# Mutating a helical minibinder against a Nonomuraea polyisoprenoid-binding protein

The target is a polyisoprenoid-binding protein from Nonomuraea.

Target sequence: MYPSELTGAYTIDPAHSRFGFVARHAMVTKVRGSIPVQEATAQLNAGNPAASTVRVVLDATGIHTGNQLRDDHLRTGDFLDATAHPHITFDSTSVKHLDGDSFEVTGDLTIRGTTRQITVPLDYAGTAVDAQGLTRVGFEGSTVINRKDFGITYNAVLETGGVMISERITLEFDLSAVKTA

Starting binder: GMTPAEKILERYRIVLAGYQKFESEVNELARRRNAGDGDLDARLKRGYAFLDAVDDYLSALYRLYKALSQ

The two are predicted to dock like this:
Amino acid sequence: MYPSELTGAYTIDPAHSRFGFVARHAMVTKVRGSIPVQEATAQLNAGNPAASTVRVVLDATGIHTGNQLRDDHLRTGDFLDATAHPHITFDSTSVKHLDGDSFEVTGDLTIRGTTRQITVPLDYAGTAVDAQGLTRVGFEGSTVINRKDFGITYNAVLETGGVMISERITLEFDLSAVKTA
Amino acid sequence: GMTPAEKILERYRIVLAGYQKFESEVNELARRRNAGDGDLDARLKRGYAFLDAVDDYLSALYRLYKALSQ
């Protein structure tokens, strides 16, 4: 199905990739942010995609939403506790090739020192050779997590009884992986 | 008698209670999906879409409540 040349080791290119999130704030506004990549690698197997693996390490201290006071608060013990837990990690445990170019990657997501298994749907978005002659493969996807599953329970109650910050967090992935071997 | 603001707040709270109950059900469904129970993707997508729609409605009620409370 895929060209055998795509089998190999890959590094996710942080300049052309995004590990993003979306939460609703004050029942009104969606807050969007991203967390920078510290290290992200994959072993892709074109002949047997289910044998592929991926490992991601994000730098929690670099969380960014475009508001300095919010970003500072997100780094505290109310949220990420980034000084004690500077890394958000994902280690794949299985990959399932679905129909066409769709995949499910199951693995262990660790946030704030708590590990939960999640399943991330990803779509293969294509292959290109870049201006430097390097093979690139693209992936995109999204999934939803509940931050309380990772011990992130901070909230405020509005005078109406509603909550300031959504429990569900949408994770968004736009990935450009560069073949390194 | 209830003021217009109090009527809106009452509706908000009724919808909020239903929202929280359904959100709990969707969260449980998500945990089952992540543990590999069945094919739950379509149900989860619909559940999240409904929660998003109710979030928008609650947001509108909240803004109306604030406007009527001035």
């Amino acid at each position: 199905m895929y060209p055998s040349e795509l089998t190999g080791a890959y590094t996710i290119d942080p300049a052309h990739s995004r590990f993003g999130f979306v939460a609703r704030h004050a029942m009104v506004t969606k807050v969007r942010g991203s967390i920078p990549v510290q290290e992200a690698t994959a072993q892709l197997n074109a002949g047997n995609p289910a044998a592929s693996t991926v490992r991601v390490v994000l730098d929690a201290t670099g969380i960014h939403t475009g508001n300095q006071l919010r970003d500072d608060h997100l780094r505290t013990g109310d949220f990420l506790d980034a000084t004690a837990h500077p890394h958000i990690t994902f280690d794949s445990t299985s990959v399932k090739h679905l129909d066409g170019d769709s995949f499910e990657v199951t693995g262990d997501l660790t946030i704030r020192g708590t590990t939960r298994q999640i399943t991330v749907p990803l779509d293969y978005a294509g292959t290109a050779v870049d201006a430097q002659g390097l093979t690139r493969v693209g992936f995109e996807g999204s999934t939803v997590i509940n931050r309380k599953d990772f011990g992130i329970t901070y909230n405020a109650v509005l005078e109406t009884g509603g909550v300031m910050i959504s429990e569900r967090i949408t994770l968004e992935f736009d990935l450009s992986a560069v073949k390194t071997a | 008698g209830m003021t217009p603001a109090e009527k809106i707040l009452e509706r908000y709270r009724i919808v909020l209670a239903g929202y929280q109950k359904f959100e709990s059900e969707v969260n449980e469904l998500a945990r089952r999906r992540n543990a590999g129970d069945g094919d739950l993707d379509a149900r989860l997508k619909r559940g999240y879409a409904f929660l998003d729609a109710v979030d928008d409605y609650l947001s509108a009620l909240y803004r109306l409540y604030k406007a009527l409370s001035q």

All structures and changes in binding described here are computational predictions, and none has been checked by measurement.

1. D52Y, in the binder's second helix, makes a far poorer predicted binder than the starting design, which remains the baseline. Asp52 forms a salt bridge with Arg168 on a target strand. Tyrosine removes the negative charge and puts a bulky ring in its place, and either could be the problem. The variant has no reliable modelled pose, so its own contacts are unknown.

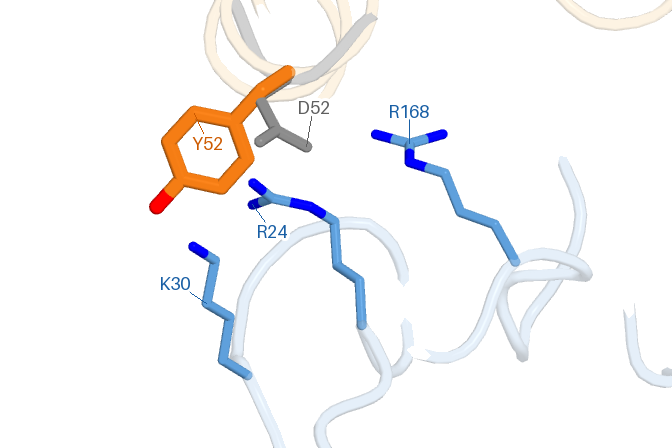
D52Y laid onto the earlier design's pose near target Arg24, Lys30 and Arg168, with the old side chain gray, the new one orange and target residues blue. Only one of the repeated predictions is pictured each time, with dashes for its possible hydrogen bonds; the text counts only contacts that most of the models share.

2. With L58E, also in the second helix, the modelled interface deteriorates sharply, and the mutation is dropped. Leu58 rests against Met27 in a target loop, whereas the glutamate variant cannot be placed on the target with confidence. A likely reason is that a carboxylate is costly to bury against a nonpolar methionine.

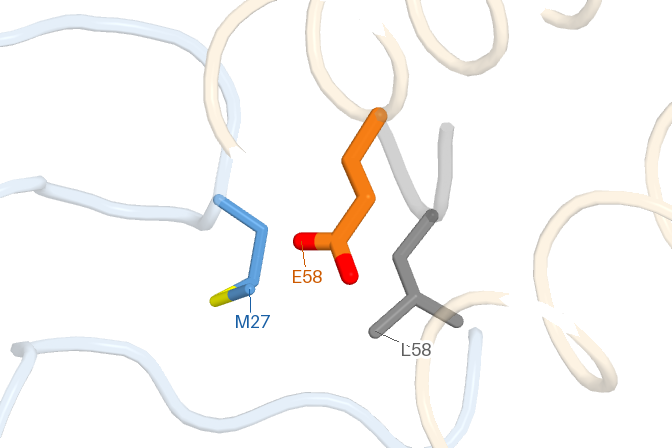
L58E beside target Met27.

3. A49D and D55W, made together in the second helix, rank higher and become the new baseline. Position 49 makes no lasting contact with the target as either residue. Asp55 forms salt bridges with target Arg24 and Arg168. Trp55 gives these up, but lies against Arg24, His25 and the loop stretch of Val163, Met164, Ile165 and Ser166. Binder Asp52 now pairs with Arg24 as well as Arg168, and Ser59 meets target Ala26, while Arg13 loses a hydrogen bond to the backbone of target Glu159. The broad indole contact is the plausible source of the gain, though neither mutation is tested alone.

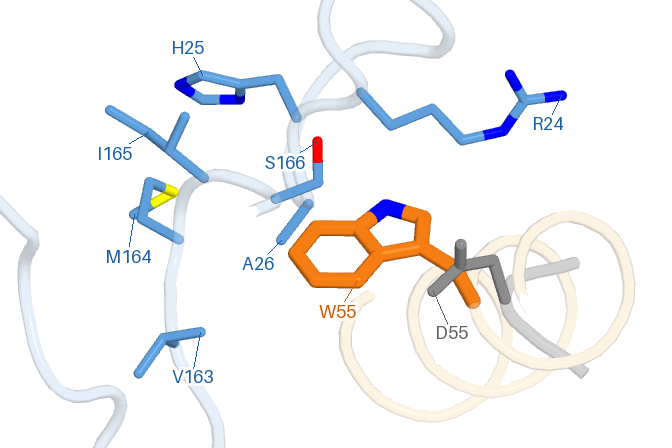
D55W with target Arg24, His25, Ala26 and Val163 through Ser166.

4. R33E in the first helix plus L51K in the second is computed to be highly unfavorable, and neither is kept. In the baseline, Arg33 forms a salt bridge with target Glu104, and Leu51 leans on target Arg168. No dependable pose emerges for the variant. Each mutation would set a charge beside a like charge, so repulsion is a reasonable guess, but the blame cannot be divided between them.

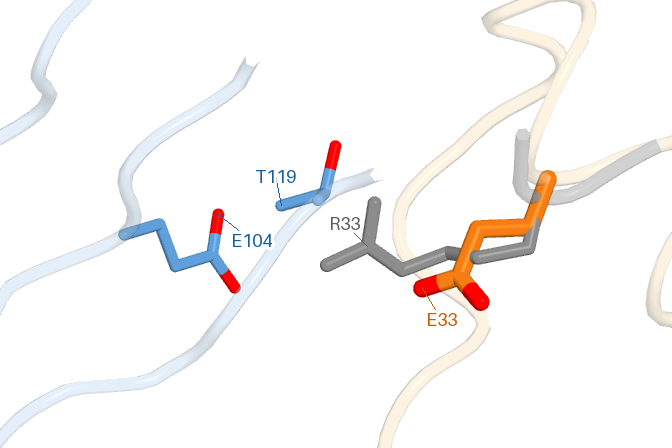
R33E laid onto the earlier design's pose, with target Glu104 and Thr119.

5. Y65A, near the end of the second helix, gives weaker predicted binding, so the tyrosine stays. Its ring covers Glu159 and Thr160 in the target loop, and alanine is too short to keep hold of either. Binder Tyr12 also loses touch with target Gly162, which suggests that the large side chain helps seat the loop against both helices.

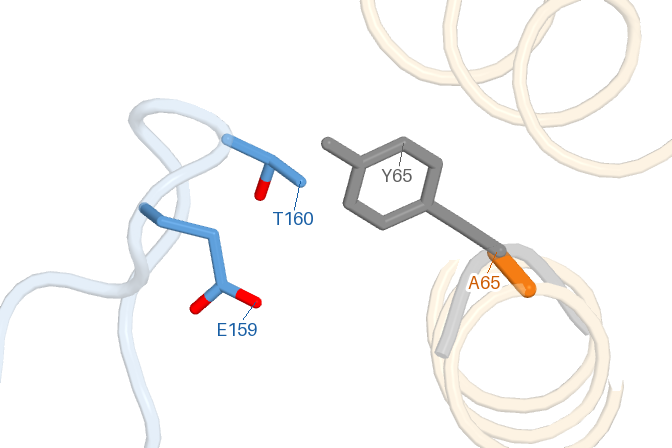
Y65A next to target Glu159 and Thr160.

6. Y12F, in the first helix, ranks far lower than the baseline and is discarded. Tyr12 hydrogen-bonds to target Thr160 and sits against Thr160 and Gly162. Phenylalanine keeps the packing and adds target Met27, but has no hydroxyl for the hydrogen bond. Farther away, binder Tyr19, Glu23 and Leu51 all lose interactions with target Arg168, although Asn34 gains a hydrogen bond to the backbone of target Thr119. The hydroxyl may therefore help position the whole binder.

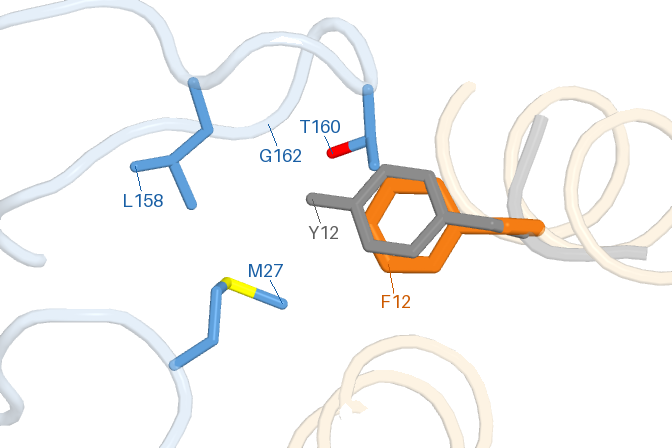
Y12F with target Met27, Leu158, Thr160 and Gly162.

7. R13K, in the first helix, leaves predicted binding about the same, and the baseline keeps arginine. Arg13 only grazes target Glu159 and Thr160, and lysine just brushes Thr160. Exchanging one positive side chain for another probably matters little at such a marginal contact.

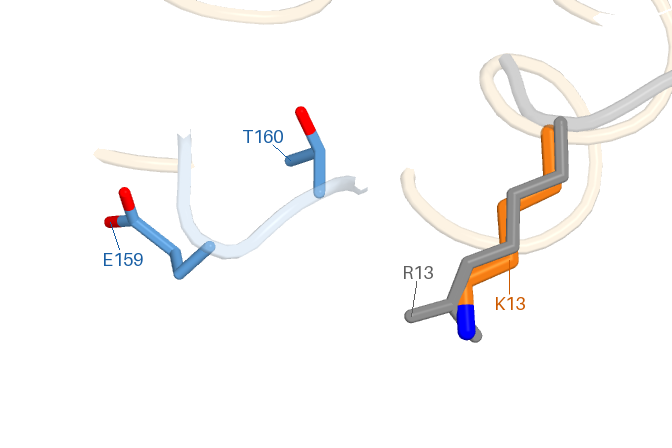
R13K near target Glu159 and Thr160.

8. With Y48N, in the second helix, the modelled interface improves, and this design becomes the baseline. Tyr48 lies against target Val144 and Arg168. The smaller asparagine still reaches Val144 and forms a hydrogen bond to Arg168. In the first helix, Arg33 gains a hydrogen bond to target Thr143, and Asn34 settles against target Ile118 and bonds to the Thr119 backbone, while Glu23 loses its salt bridge with Arg168. A compact polar group seems to suit the arginine and may let this end of the binder sit closer to the target's strands.

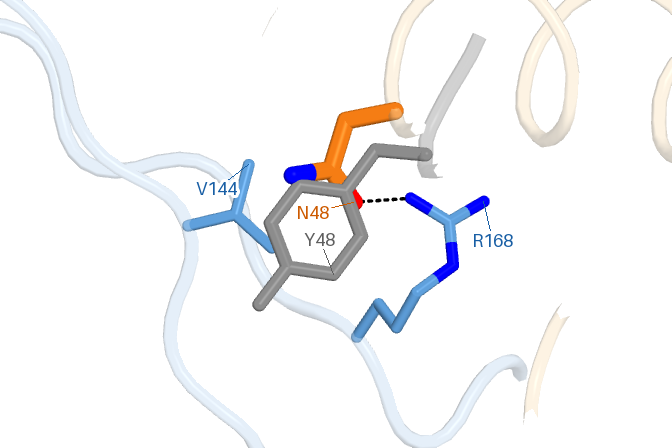
Y48N with target Val144 and Arg168.

9. N48I, at the same position, is a poorer predicted binder, so asparagine is retained. Isoleucine keeps the contact with target Val144 but cannot hydrogen-bond to Arg168. Binder Glu23 recovers its salt bridge with that arginine, yet Arg33 loses its bond to target Thr143 and Asp41 comes away from target Pro121. Being smaller than tyrosine is apparently not enough, and the amide itself seems to contribute.

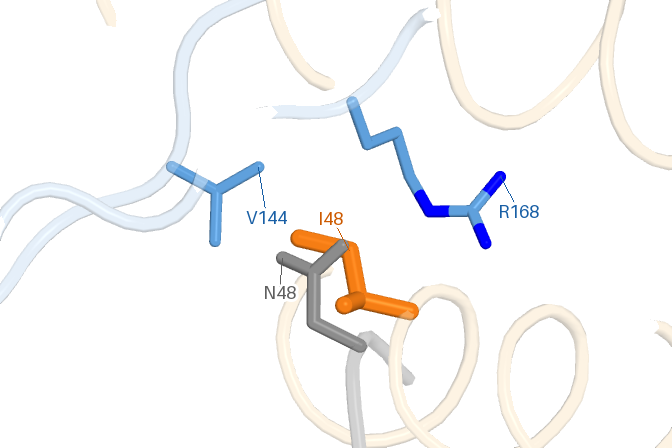
N48I with target Val144 and Arg168.

10. Q20R in the first helix and Y62F in the second together rank about level with the baseline, and are not carried forward. Gln20 has no persistent target contact, while Arg20 hydrogen-bonds to the backbone of target Gly161. Phe62 keeps the tyrosine's packing against target Met27, Leu158 and Thr160, but loses both the contact and the hydrogen bond with Glu159. Binder Asn48 also packs against target Arg168. The hydroxyl at 62 may be dispensable, or the new bond from Arg20 may offset its loss.

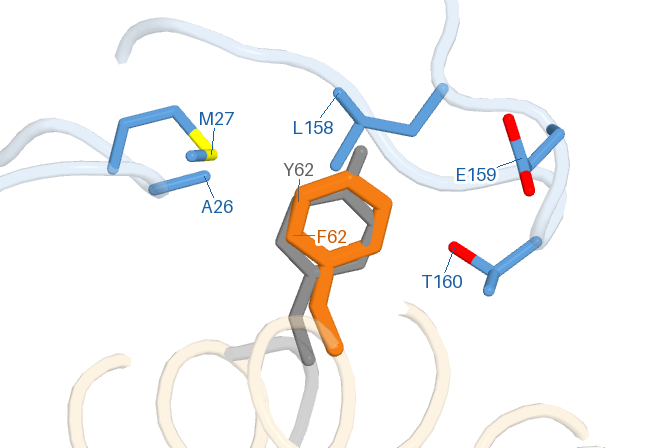
Y62F with target Ala26, Met27, Leu158, Glu159 and Thr160.

11. D52N gives much weaker predicted binding and is set aside. In the baseline, this second-helix aspartate forms salt bridges with target Arg24 and Arg168, and with asparagine the binder finds no trustworthy pose. Asparagine is almost the same size and shape but neutral. Taken with D52Y, this points to the negative charge as the feature that matters.

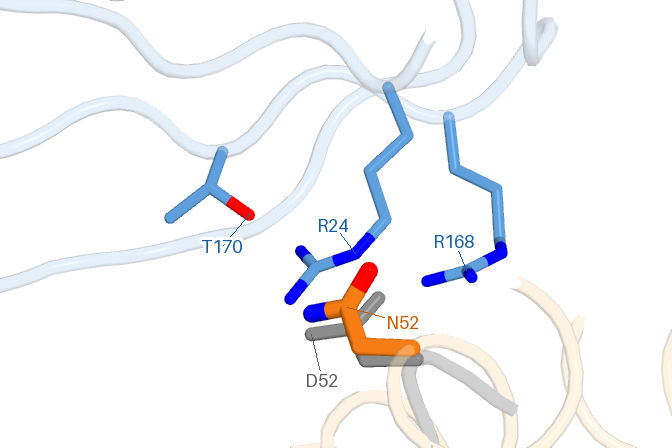
D52N laid onto the earlier design's pose, with target Arg24, Arg168 and Thr170.

12. L51F, in the second helix, is computed to be strongly unfavorable, and leucine stays. Both side chains pack against target Arg168, so that contact alone does not explain the result. The losses are elsewhere: binder Asn34 gives up a backbone hydrogen bond to target Gln117, Asp41 leaves target Pro121, and Tyr65 leaves target Glu159. The rigid ring may be too bulky here and shift the binder enough to loosen both ends.

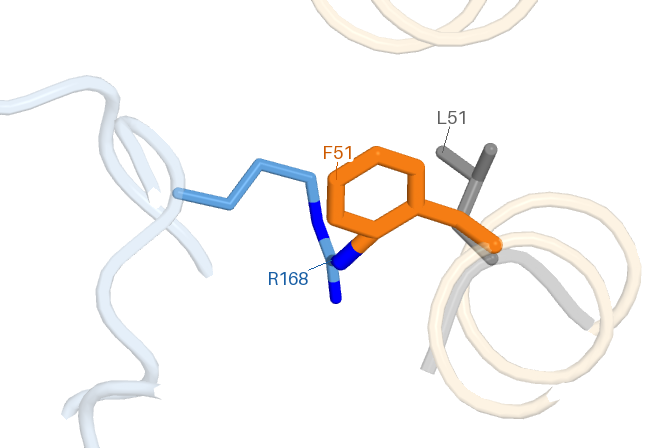
L51F against target Arg168.

13. D41E and L51M, both in the second helix, leave the modelled interface about as good as before, and the baseline stands. Glu41, like the aspartate, touches target Pro121 and keeps a negative charge near target Glu104. Met51 rests on target Arg168 as leucine does, and binder Asn48 adds packing there. At least in this pairing, position 51 accepts a flexible nonpolar chain, consistent with shape being the trouble with phenylalanine.

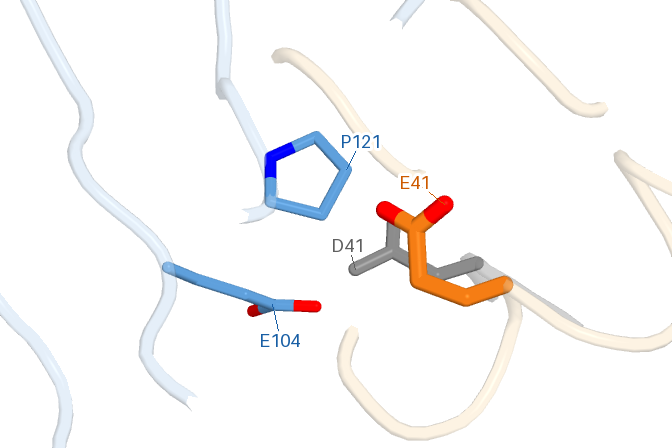
D41E near target Glu104 and Pro121.

14. R33A, in the first helix, is computed to be roughly neutral and is not adopted. In this baseline, Arg33 packs against target Thr119 and hydrogen-bonds to Thr143. Alanine loses both interactions but preserves the hydrogen bond from its own backbone to Thr119. The arginine side chain therefore seems to add little overall, despite its contacts.

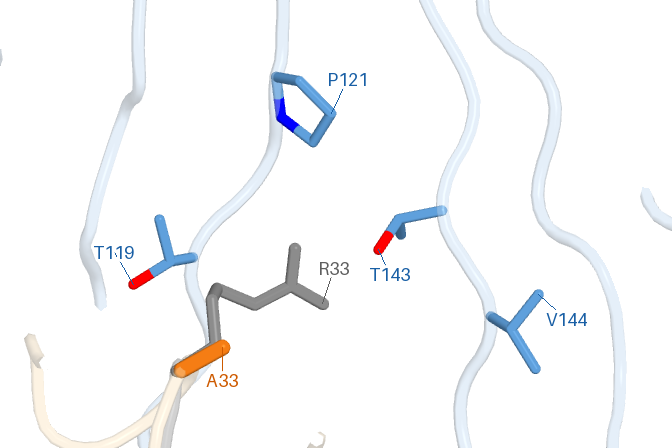
R33A with target Thr119, Pro121, Thr143 and Val144.

15. R33Y is a better predicted binder and takes over as the baseline. Tyrosine gives up the arginine's hydrogen bond to target Thr143 and keeps the backbone bond to Thr119. Its ring lies across target Glu104, Thr119 and Pro121, and it hydrogen-bonds to Glu104. Since alanine is no better than arginine, the gain probably comes from what tyrosine adds: a flat surface to cover the strands and a donor for the glutamate.

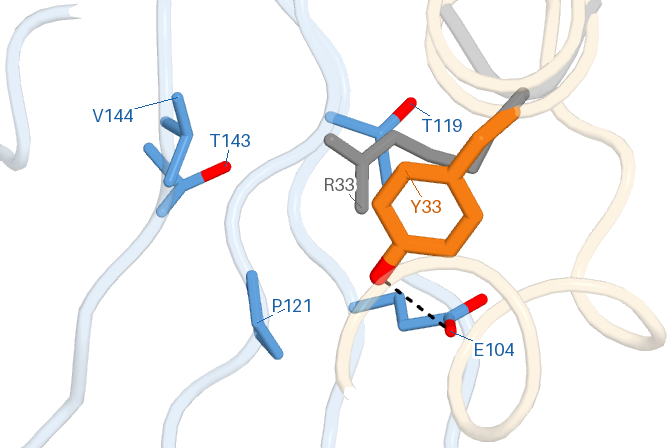
R33Y with target Glu104, Thr119, Pro121, Thr143 and Val144.

16. Y62I, in the second helix, ranks far lower and is not kept. Tyr62 nestles among target Met27, Leu158, Glu159 and Thr160 and hydrogen-bonds to Glu159. With isoleucine, the binder's placement becomes uncertain. Phenylalanine is tolerated here alongside Q20R, so the likelier loss is the aromatic ring, whose reach and flat face a short, branched side chain cannot supply.

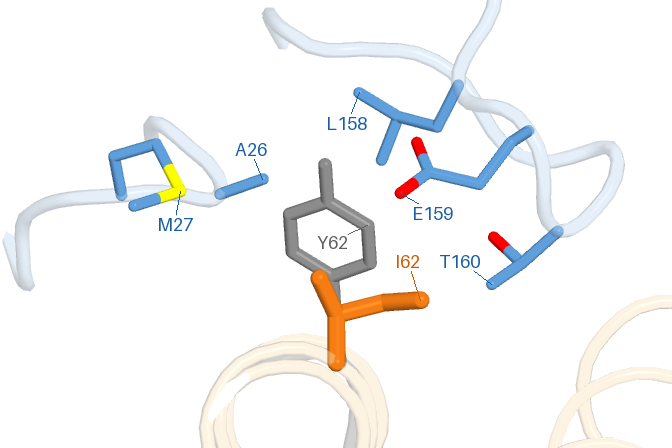
Y62I laid onto the earlier design's pose, with target Ala26, Met27, Leu158, Glu159 and Thr160.

17. After R13Q, in the first helix, predicted binding is essentially unchanged, and arginine remains. Glutamine replaces the arginine's faint contact with target Glu159 and Thr160 with a hydrogen bond to the Thr160 backbone. With lysine also neutral in effect, this position seems indifferent among long polar side chains, charged or not.

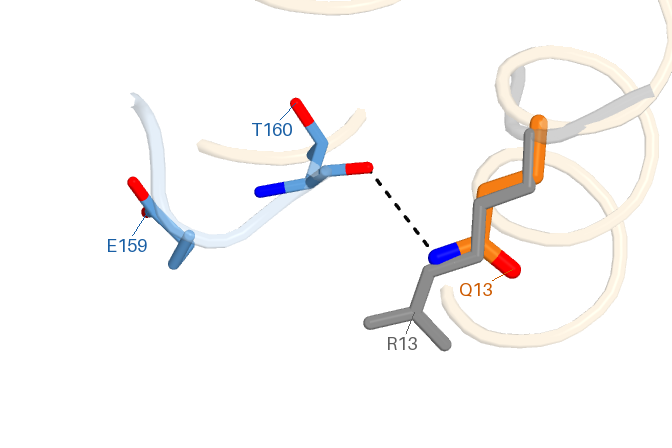
R13Q near target Glu159 and Thr160.

18. K66L, near the end of the second helix, ranks about the same as the baseline and is not taken up. Lys66 forms a salt bridge with target Glu159, whereas leucine packs against target Met27. Binder Tyr62 loses its contact and hydrogen bond with Glu159, while Tyr65 gains a hydrogen bond to it. These gains and losses appear to cancel.

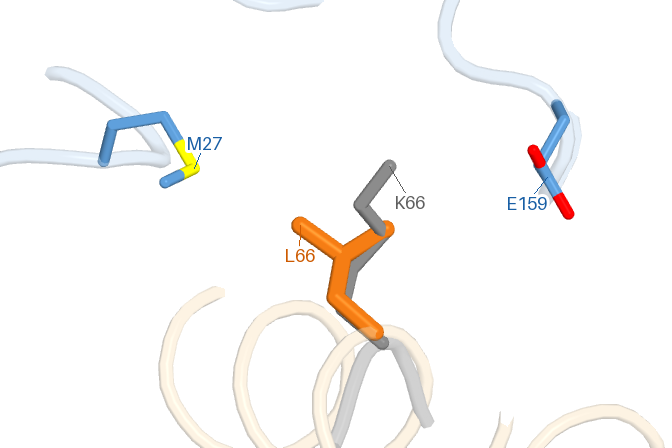
K66L with target Met27 and Glu159.

The best design overall is the one from trial 15, which carries R33Y, Y48N, A49D and D55W. It ranks far higher than the starting binder, and its interface is modelled with confidence.

Final binder: GMTPAEKILERYRIVLAGYQKFESEVNELARRYNAGDGDLDARLKRGNDFLDAVWDYLSALYRLYKALSQ

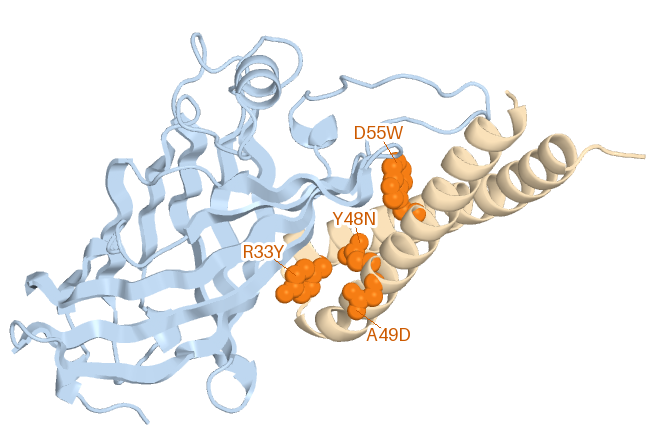
The final complex, with the target pale blue, the binder pale orange and the side chains that differ from the start shown as orange spheres.

At the center of the interface, the predictions favor a negative charge at binder position 52, paired with target Arg24 and Arg168. Around it they favor a compact hydrogen-bonding asparagine at 48 and a nonaromatic hydrophobic residue at 51, either leucine or possibly methionine. Tryptophan at 55 covers the target's Val163 to Ser166 stretch, although its benefit is only seen together with A49D.

Against target Met27 and the loop from Leu158 to Gly162, the predictions favor tyrosine with its hydroxyl at binder position 12, nonpolar leucine at 58, an aromatic ring at 62 and a large side chain such as tyrosine at 65. On the strands bearing Glu104, Thr119 and Pro121, they favor tyrosine at 33. Binder positions 13 and 66 look more permissive.

The changes to avoid, by these predictions, are neutralizing Asp52, putting an acid at 58, removing the hydroxyl at 12 or the rings at 62 and 65, and placing phenylalanine at 51 or isoleucine at 48. The combination of R33E and L51K, which sets like charges opposite target Glu104 and Arg168, is also disfavored.